A binder for this site on a DJ-1/PfpI family protein from Sphingomonadales faces a mixed chemical problem. It has to cover a largely hydrophobic surface of helices and strands while also satisfying the backbone groups along a strand edge. All the structures, and every gain, loss or tie in binding, are computed estimates rather than measurements.

Target sequence: MTQIAFLLFPGLTQLDLTGPAQFLSRMPGAKVDLVWKDRQPVMTDAGFAIVPTATFEEICSADVLCVPGGLGVSEVMEDDAAMAWVRAIGGQAAWVTSVCTGSLVLGAAGLLDGYRATTHWAWHH

Starting minibinder: EEEEEEEEEEEEEEADEEEEEAEFMDAAIMILGVASEALGGSGFSFNVVRKRKISIAQLRRAARRLIRYFPDEFGRELAALLAVALAKLERQQ

Here is the predicted structure of the unmutated complex.
Amino acid sequence: MTQIAFLLFPGLTQLDLTGPAQFLSRMPGAKVDLVWKDRQPVMTDAGFAIVPTATFEEICSADVLCVPGGLGVSEVMEDDAAMAWVRAIGGQAAWVTSVCTGSLVLGAAGLLDGYRATTHWAWHH
Amino acid sequence: EEEEEEEEEEEEEEADEEEEEAEFMDAAIMILGVASEALGGSGFSFNVVRKRKISIAQLRRAARRLIRYFPDEFGRELAALLAVALAKLERQQ
């Protein structure tokens, strides 16, 4: 079984999550989880909500971390619980991935240091 | 004694299955990266920040097995994308 954990957060761009999640969920032995603080519906940027499949407390490790983008990334970067979870999963995941602006969350978590710190976001500075 | 042999065989089979599934996921992640660059372009960018160490030979083997796992139209789409991904990786060698 390969555990794929997507960070689900208010204001994410739904396609950034649902596109990769649909594809990866088809892989043999894949288990996709959409993870947030609780199991209440999370409003996306598309005017509809997605229900988390698990909470931060239930998902303690994963083989793949994926952080979608969206206007809500700025709020995530200030959210201690979300950032603590991202750091914990990203520190042990075999694959650390993002879509669009989701890389900003990874940067704030320190998951880009020493590997891609100068490649993707250097041009923002 | 016989129980020990059965447990060892089961552990080996589980390890082989888990390694196979991990290799399938490796191929899938690489496909997403290539598809994002080739098809999505400006509006959709899938980034791989940290990747598991895997040789091109291991990835090619996993990819062939993954494509055969899906003999339908989905498998044909996978084959097309993966051929592009592998060709790019081989040129970078």
């Amino acid at each position: 079984m390969t555990q794929i954990a997507f960070l689900l957060f208010p204001g994410l761009t739904q396609l950034d999550l649902t596109g990769p999640a649909q594809f990866l969920s088809r892989m043999p032995g894949a288990k996709v989880d959409l993870v947030w603080k609780d199991r209440q519906p999370v409003m996306t940027d598309a005017g509809f909500a997605i229900v988390p499949t698990a909470t931060f407390e239930e998902i303690c490790s994963a083989d793949v971390l994926c952080v979608p983008g969206g206007l809500g990334v700025s709020e995530v970067m200030e959210d201690d619980a979300a950032m603590a979870w991202v750091r914990a999963i990203g520190g042990q995941a075999a694959w650390v991935t993002s879509v669009c602006t989701g890389s900003l969350v990874l940067g704030a978590a320190g998951l880009l240091d020493g590997y891609r710190a100068t490649t993707h976001w250097a041009w923002h500075h | 004694e016989e129980e020990e042999e059965e447990e060892e065989e089961e552990e080996e089979e589980e390890a082989d299955e888990e390694e196979e599934e991990a290799e399938f996921m490796d191929a899938a992640i690489m496909i997403l990266g290539v598809a994002s660059e080739a098809l999505g372009g400006s509006g959709f960018s899938f980034n791989v920040v940290r990747k598991r160490k895997i040789s091109i030979a291991q990835l090619r083997r996993a990819a062939r097995r993954l494509i055969r796992y899906f003999p339908d139209e989905f498998g044909r789409e996978l084959a097309a994308l993966l051929a592009v991904a592998l060709a790019k990786l081989e040129r970078q060698q």

The starting binder lays its first helix across the target's Phe23, Met27 and Trp95, and pairs a strand with the target's Val96 and Ser98. Its second and third helices reach target residues between Phe23 and Pro28. Each design is compared with the reference, the best binder up to that point.

It seems from the prediction that the Val49Tyr/Leu82Ala variant binds more strongly than the starting binder. On the binder's strand, Tyr49 keeps valine's backbone hydrogen bond to the target's Val96 and its packing against Leu106 and Leu112. It trades contact with Tyr115 for Thr97 and adds a hydrogen bond to Ser98. Position 82 has no steady target contact either way, so the larger, partly polar ring is the likelier cause, though it is not tested alone. Both substitutions enter the reference.

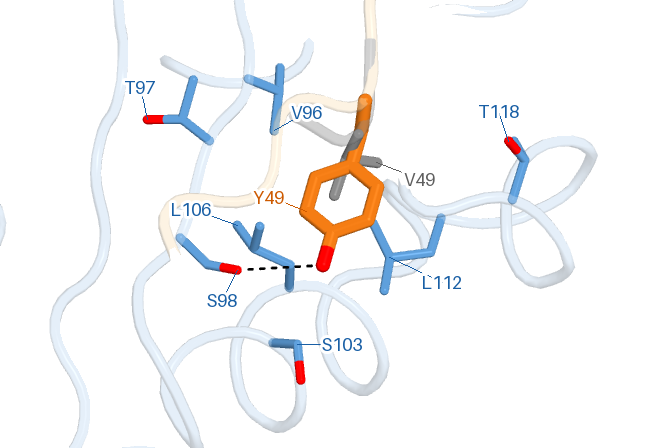
Val49Tyr beside the target's Val96, Ser98, Leu106 and Leu112, with the old side chain gray, the new one orange and target residues blue. Here and below, any dashes link polar atoms that lie close in one sampled model; a bond that most other predictions lack is treated as absent in the text.

Modeling suggests that with Glu21Asp/Phe70Glu the binder loses much of its affinity. Glu21, in the first helix, hydrogen-bonds to the backbone of the target's Met1 and lies against Pro28 and Gly29, whereas the shorter aspartate holds none of these contacts. In a binder loop, Glu70 gives up phenylalanine's contact with the target's Arg26. Either loss could be responsible, and neither substitution is kept.

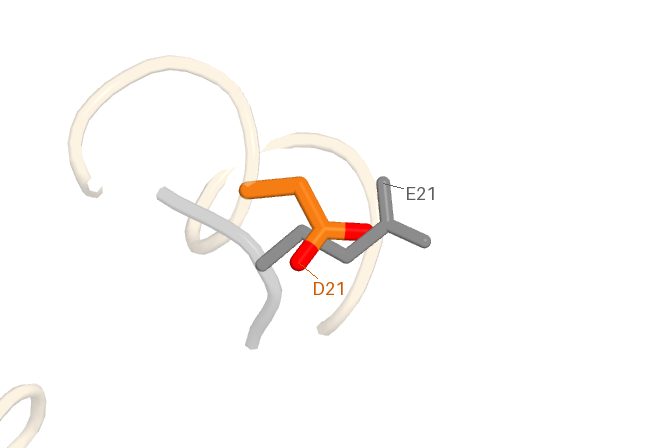
Glu21Asp, with the old binder laid onto the new pose and no target residue near enough to draw.

Gly40Tyr/Tyr69Arg is evaluated next, and the computed call is favorable. Gly40, in the first helix, offers the target no side chain. Tyrosine reaches the target's Leu15 and Gly19 and hydrogen-bonds to the Gly19 backbone, while the binder's Phe44 gains contact with Leu15 and Asp16. Arg69, in the second helix, only grazes the target's Pro28, where tyrosine had rested. The newly covered surface plausibly explains the gain, and the pair is carried forward together.

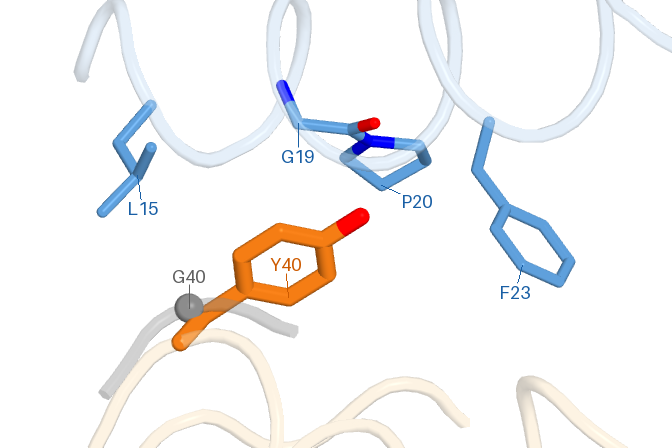
Gly40Tyr with the target's Leu15, Gly19, Pro20 and Phe23.

For the Lys53Pro variant, predicted affinity rises relative to the reference. Neither residue makes steady contact with the target from this loop after the binder's strand, so the contacts do not explain the result. Proline may help by restricting the loop's flexibility. It joins the reference.

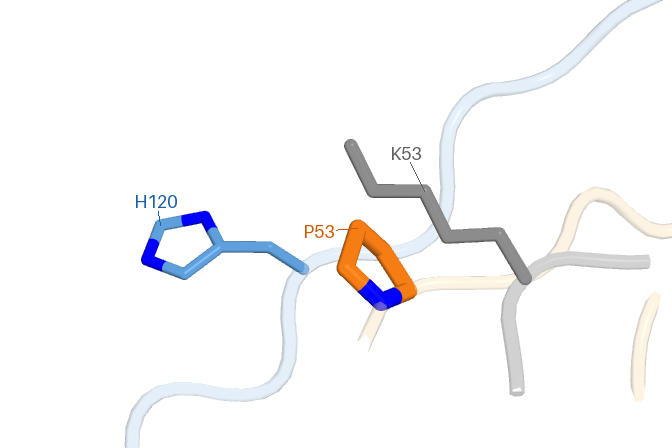
Lys53Pro near the target's His120.

The Arg50Phe/Glu90Asp variant seems, in the model, to bind far less strongly than the reference. Arg50, on the binder's strand, only brushes the target's Ala94, Trp95 and Tyr115, and phenylalanine settles against His120 instead. Position 90, in the third helix, stays clear of the target. These small changes do not account for so large a drop, and the pair is discarded.

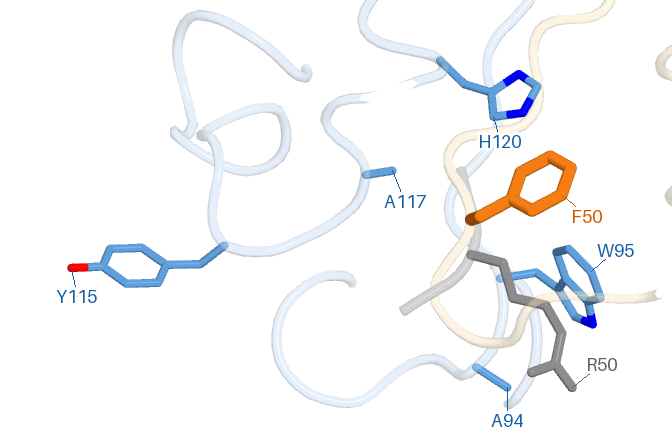
Arg50Phe with the target's Ala94, Trp95, Tyr115 and His120.

Modeling suggests that Gly75Asp costs the binder a great deal of affinity. The aspartate forms a salt bridge with the target's Arg26 from a third-helix position that had no steady contact. However, the neighboring Phe74 loses the target's Phe23, and the binder's Leu66 and Glu21 lose their holds on Pro28 and Met1, respectively. A charged side chain in place of glycine probably disturbs more packing than the ion pair repays. Gly75 stays.

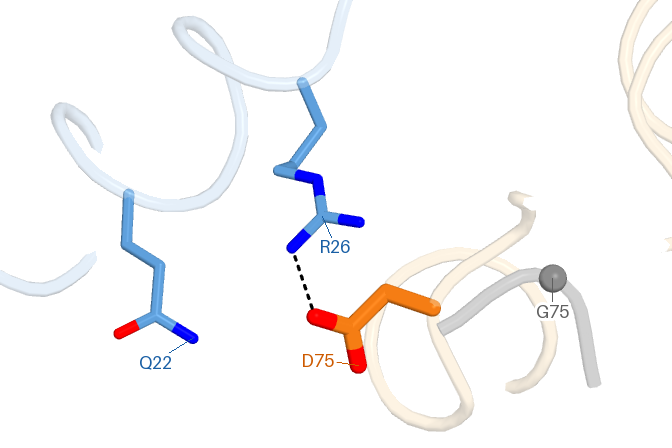
Gly75Asp with the target's Gln22 and Arg26, the old binder laid onto the new pose.

When Met30Tyr/Val48Ala is evaluated, the predicted effect is unfavorable. In the first helix, Met30 lies against the target's Trp95, but tyrosine meets Trp123 instead. On the strand, Ala48 still touches the target's Trp95 and Thr97, with less bulk than valine. Thinner coverage of Trp95 from both sides may be the cost, and the reference is unchanged.

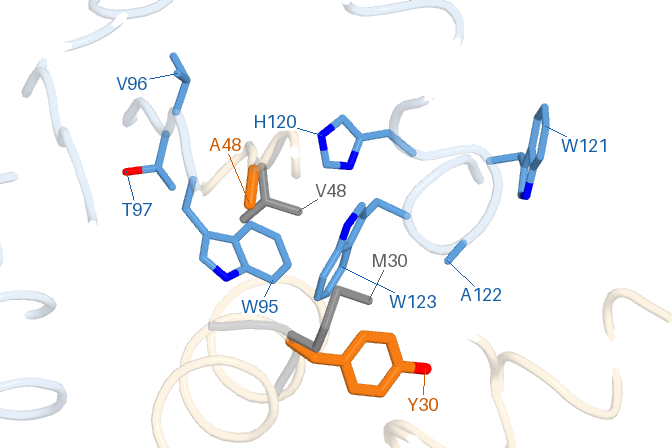
Val48Ala and Met30Tyr with the target's Trp95, Thr97, Trp121 and Trp123.

For the Phe24Thr variant, computed affinity falls sharply. Threonine still touches the target's Pro28 from the first helix, but the binder's Leu66 and Phe70 both lose contact with that proline. The phenyl ring probably supports a hydrophobic cluster around Pro28 that a small polar residue cannot hold together. Phe24 is retained.

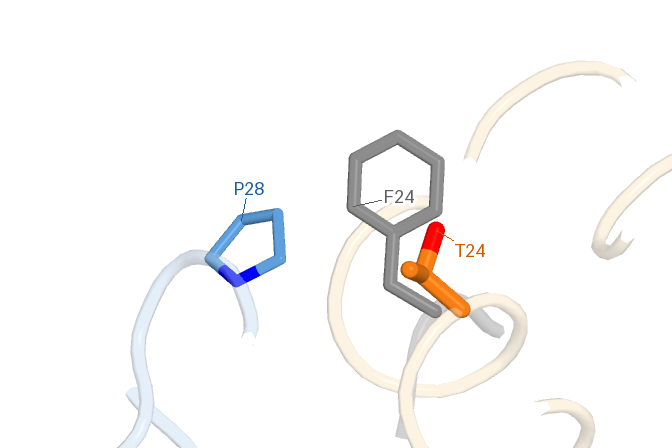
Phe24Thr beside the target's Pro28.

It seems that the Glu18Lys/Leu78Gly variant binds much more weakly than the reference, according to the prediction. Position 18, in the first helix, has no steady target contact with either charge. Leu78 rests on the target's Phe23, which glycine hardly reaches, although the binder's Leu81 now meets that ring. Glycine both removes hydrophobic bulk and tends to destabilize helices, making it the likelier culprit. Neither change is adopted.

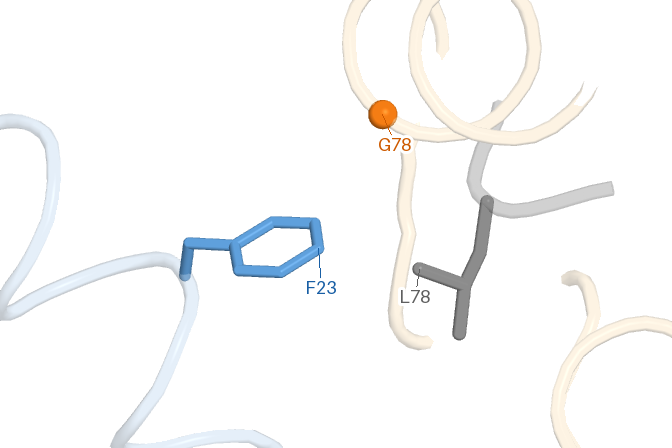
Leu78Gly near the target's Phe23, with the old binder laid onto the new pose.

Modeling suggests that Met30Tyr/Leu32Tyr strips the binder of much of its affinity. Tyr30 keeps contact with the target's Trp95 here. Leu32, also in the first helix, fits among the target's Pro20, Phe23 and Leu24, but tyrosine loses Leu24. The hydrogen bonds from the binder's Glu21 and Tyr40 also disappear, which hints at a displaced helix. The pair is rejected.

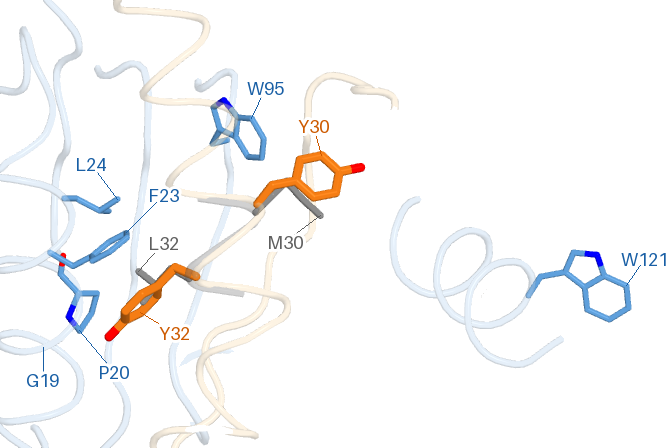
Leu32Tyr and Met30Tyr with the target's Pro20, Phe23, Leu24 and Trp95.

Ile29Thr/Ile56Pro is evaluated, and the computed call is unfavorable. From the first helix, Ile29 spans the target's Leu24, Val64 and Trp95, while the smaller, more polar threonine keeps only Trp95. Position 56 has no steady target contact, but proline could affect the second helix. Lost hydrophobic packing is a reasonable, though not isolated, explanation. Both isoleucines stay.

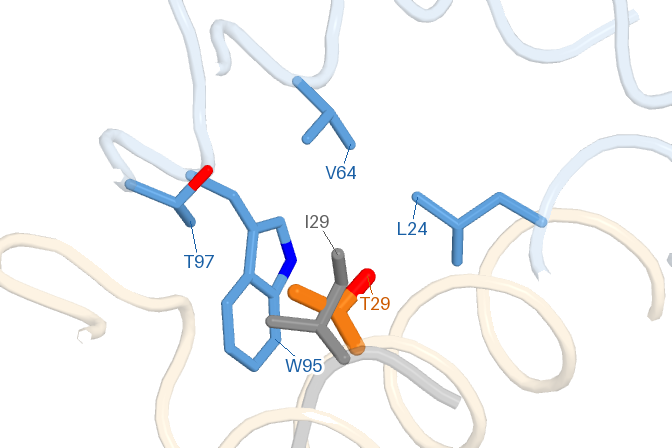
Ile29Thr with the target's Leu24, Val64, Trp95 and Thr97.

For Leu32Tyr alone, predicted affinity falls steeply, so this substitution is enough to explain the earlier result with Met30Tyr. Tyrosine again keeps the target's Pro20 and Phe23 but loses Leu24. The binder's Tyr40 lets go of Gly19, and its Ser45 loses a backbone hydrogen bond to the target's Cys100. The ring appears too bulky for this spot, disturbing contacts beyond its own. Leu32 remains.

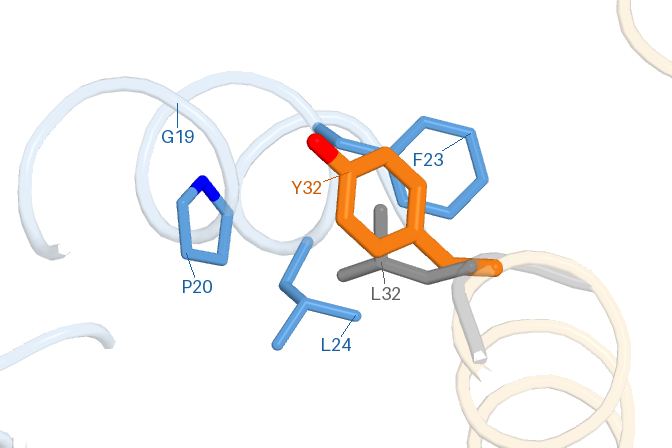
Leu32Tyr with the target's Gly19, Pro20, Phe23 and Leu24.

The Val48Ala/Phe70Leu variant seems to bind about as strongly as the reference in the model. Ala48 again preserves contact with the target's Trp95 and Thr97, and Leu70 takes over phenylalanine's contact with Pro28. Smaller nonpolar residues appear adequate in this combination, which does not advance.

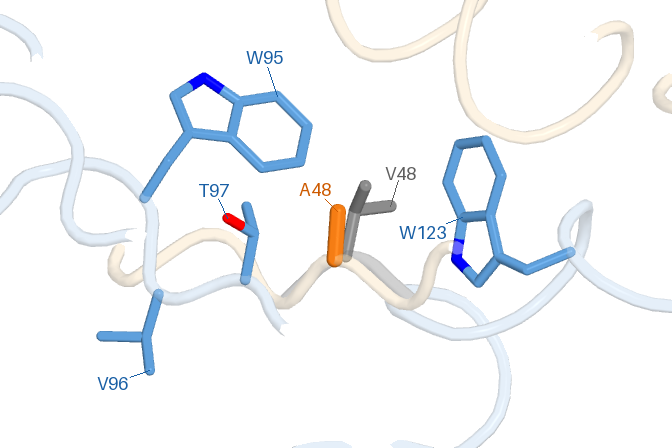
Val48Ala with the target's Trp95, Val96, Thr97 and Trp123.

Modeling suggests that with Met30Tyr/Leu78Ile the binder retains its affinity. Isoleucine preserves leucine's packing on the target's Phe23, while Tyr30 has no steady target contact. Methionine's contact with the target's Trp95 thus looks dispensable here. Met30Tyr and Val48Ala each appear in a neutral design, so their earlier loss may depend on combining them. The reference stands.

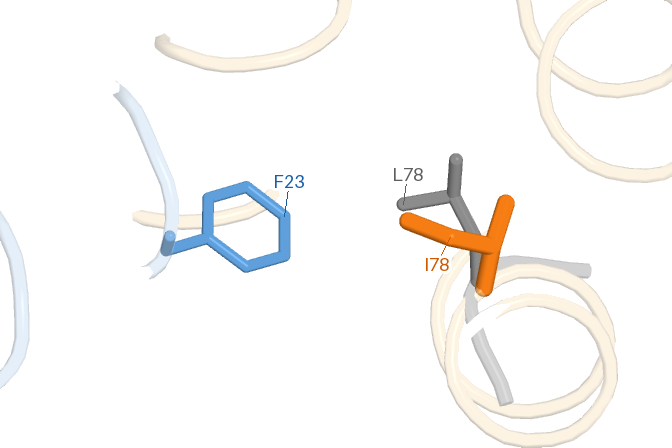
Leu78Ile beside the target's Phe23.

Leu32Val/Tyr49Asn is evaluated, and the predicted effect is strongly unfavorable. The binder cannot be placed on the target with confidence, so no new contacts can be read. Valine shortens the side chain that meets the target's Pro20, Phe23 and Leu24, and asparagine removes the ring lying on Leu106, Leu112 and Tyr115. Weakening both hydrophobic anchors together may be too much, and both substitutions are dropped.

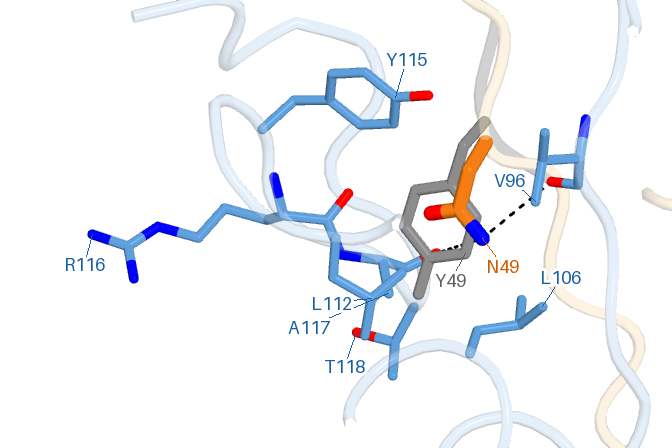
Tyr49Asn with the target's Val96, Leu106, Leu112 and Tyr115.

For the Leu39Gln/Leu66Glu variant, modeled affinity falls far below the reference. Leu39, in the first helix, only skims the target's Phe23, and glutamine has no steady contact. Leu66, in the second helix, covers the target's Met27 and Pro28, whereas glutamate scarcely reaches Pro28. The binder's Glu21 also loses its hydrogen bond. A carboxylate probably suits this nonpolar patch poorly, though Gln39 may contribute. Both leucines are kept.

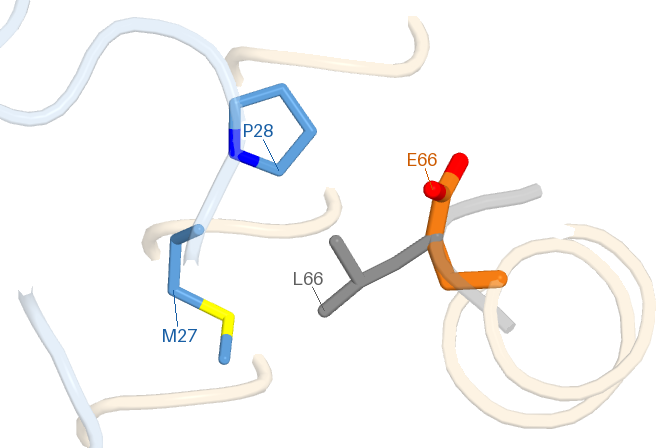
Leu66Glu with the target's Met27 and Pro28.

It seems from the prediction that the Glu21Lys/Phe46Tyr variant binds less strongly than the reference. Lys21 still touches the target's Pro28 but loses Gly29 and the hydrogen bond to Met1, whose backbone the binder's Glu18 now engages. On the strand, Tyr46 keeps the target's Pro20 and Thr97 and adds a hydrogen bond to Thr97, but loses Val99. The new polar contacts apparently do not offset the losses, and neither substitution is kept.

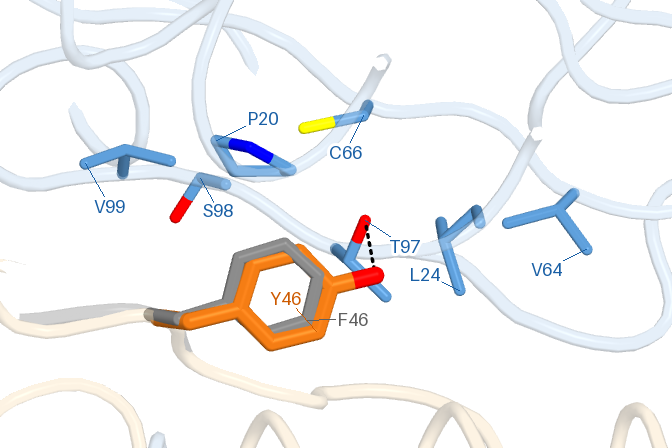
Phe46Tyr with the target's Pro20, Thr97 and Val99.

The best design overall is the one reached with Lys53Pro, which also carries Gly40Tyr/Val49Tyr/Tyr69Arg/Leu82Ala. It is predicted to bind far better than the starting binder, with a confidently modeled interface.

Final sequence: EEEEEEEEEEEEEEADEEEEEAEFMDAAIMILGVASEALYGSGFSFNVYRKRPISIAQLRRAARRLIRRFPDEFGRELAALAAVALAKLERQQ

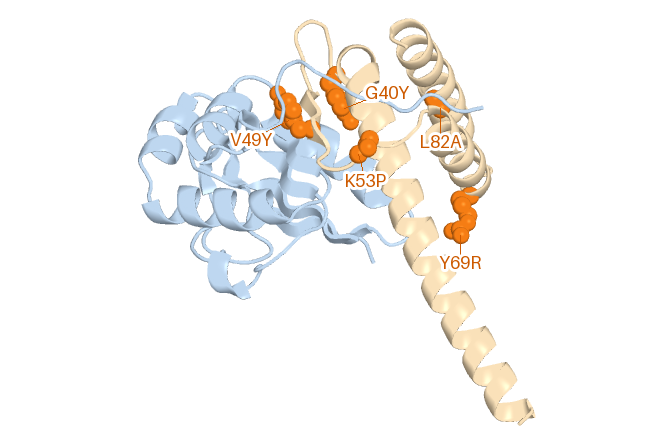
The final complex, with the target pale blue, the binder pale orange and the side chains that differ from the start as orange spheres.

For this target, the predictions favor close hydrophobic packing beside a paired strand. The binder's first helix does best with leucine at 32 against the target's Pro20, Phe23 and Leu24, and phenylalanine at 24 against Pro28. The better designs also have isoleucine at 29, tyrosine at 40 reaching the target's Leu15 and Gly19, and glutamate at 21 reaching Met1, although these are only tested alongside other changes.

Binder positions 45, 47 and 49 supply backbone hydrogen bonds to the target's Cys100, Ser98 and Val96, with Phe46 and Tyr49 covering nearby nonpolar surface and proline favored in the following loop at 53. The Ser98 hydrogen bond first seen for Tyr49 is absent from the final model, so packing looks like its steadier role. Binder positions 66, 70, 74 and 78 appear to need hydrophobic side chains over the target's Phe23, Met27 and Pro28, with room for conservative swaps at 70 and 78 and some latitude at 30 and 48.

The predictions argue most directly against tyrosine at 32, threonine at 24 and aspartate at 75, and more tentatively against charges or glycine in place of the hydrophobic contacts. A new salt bridge or hydrogen bond is not expected to help if the surrounding packing is lost to make it.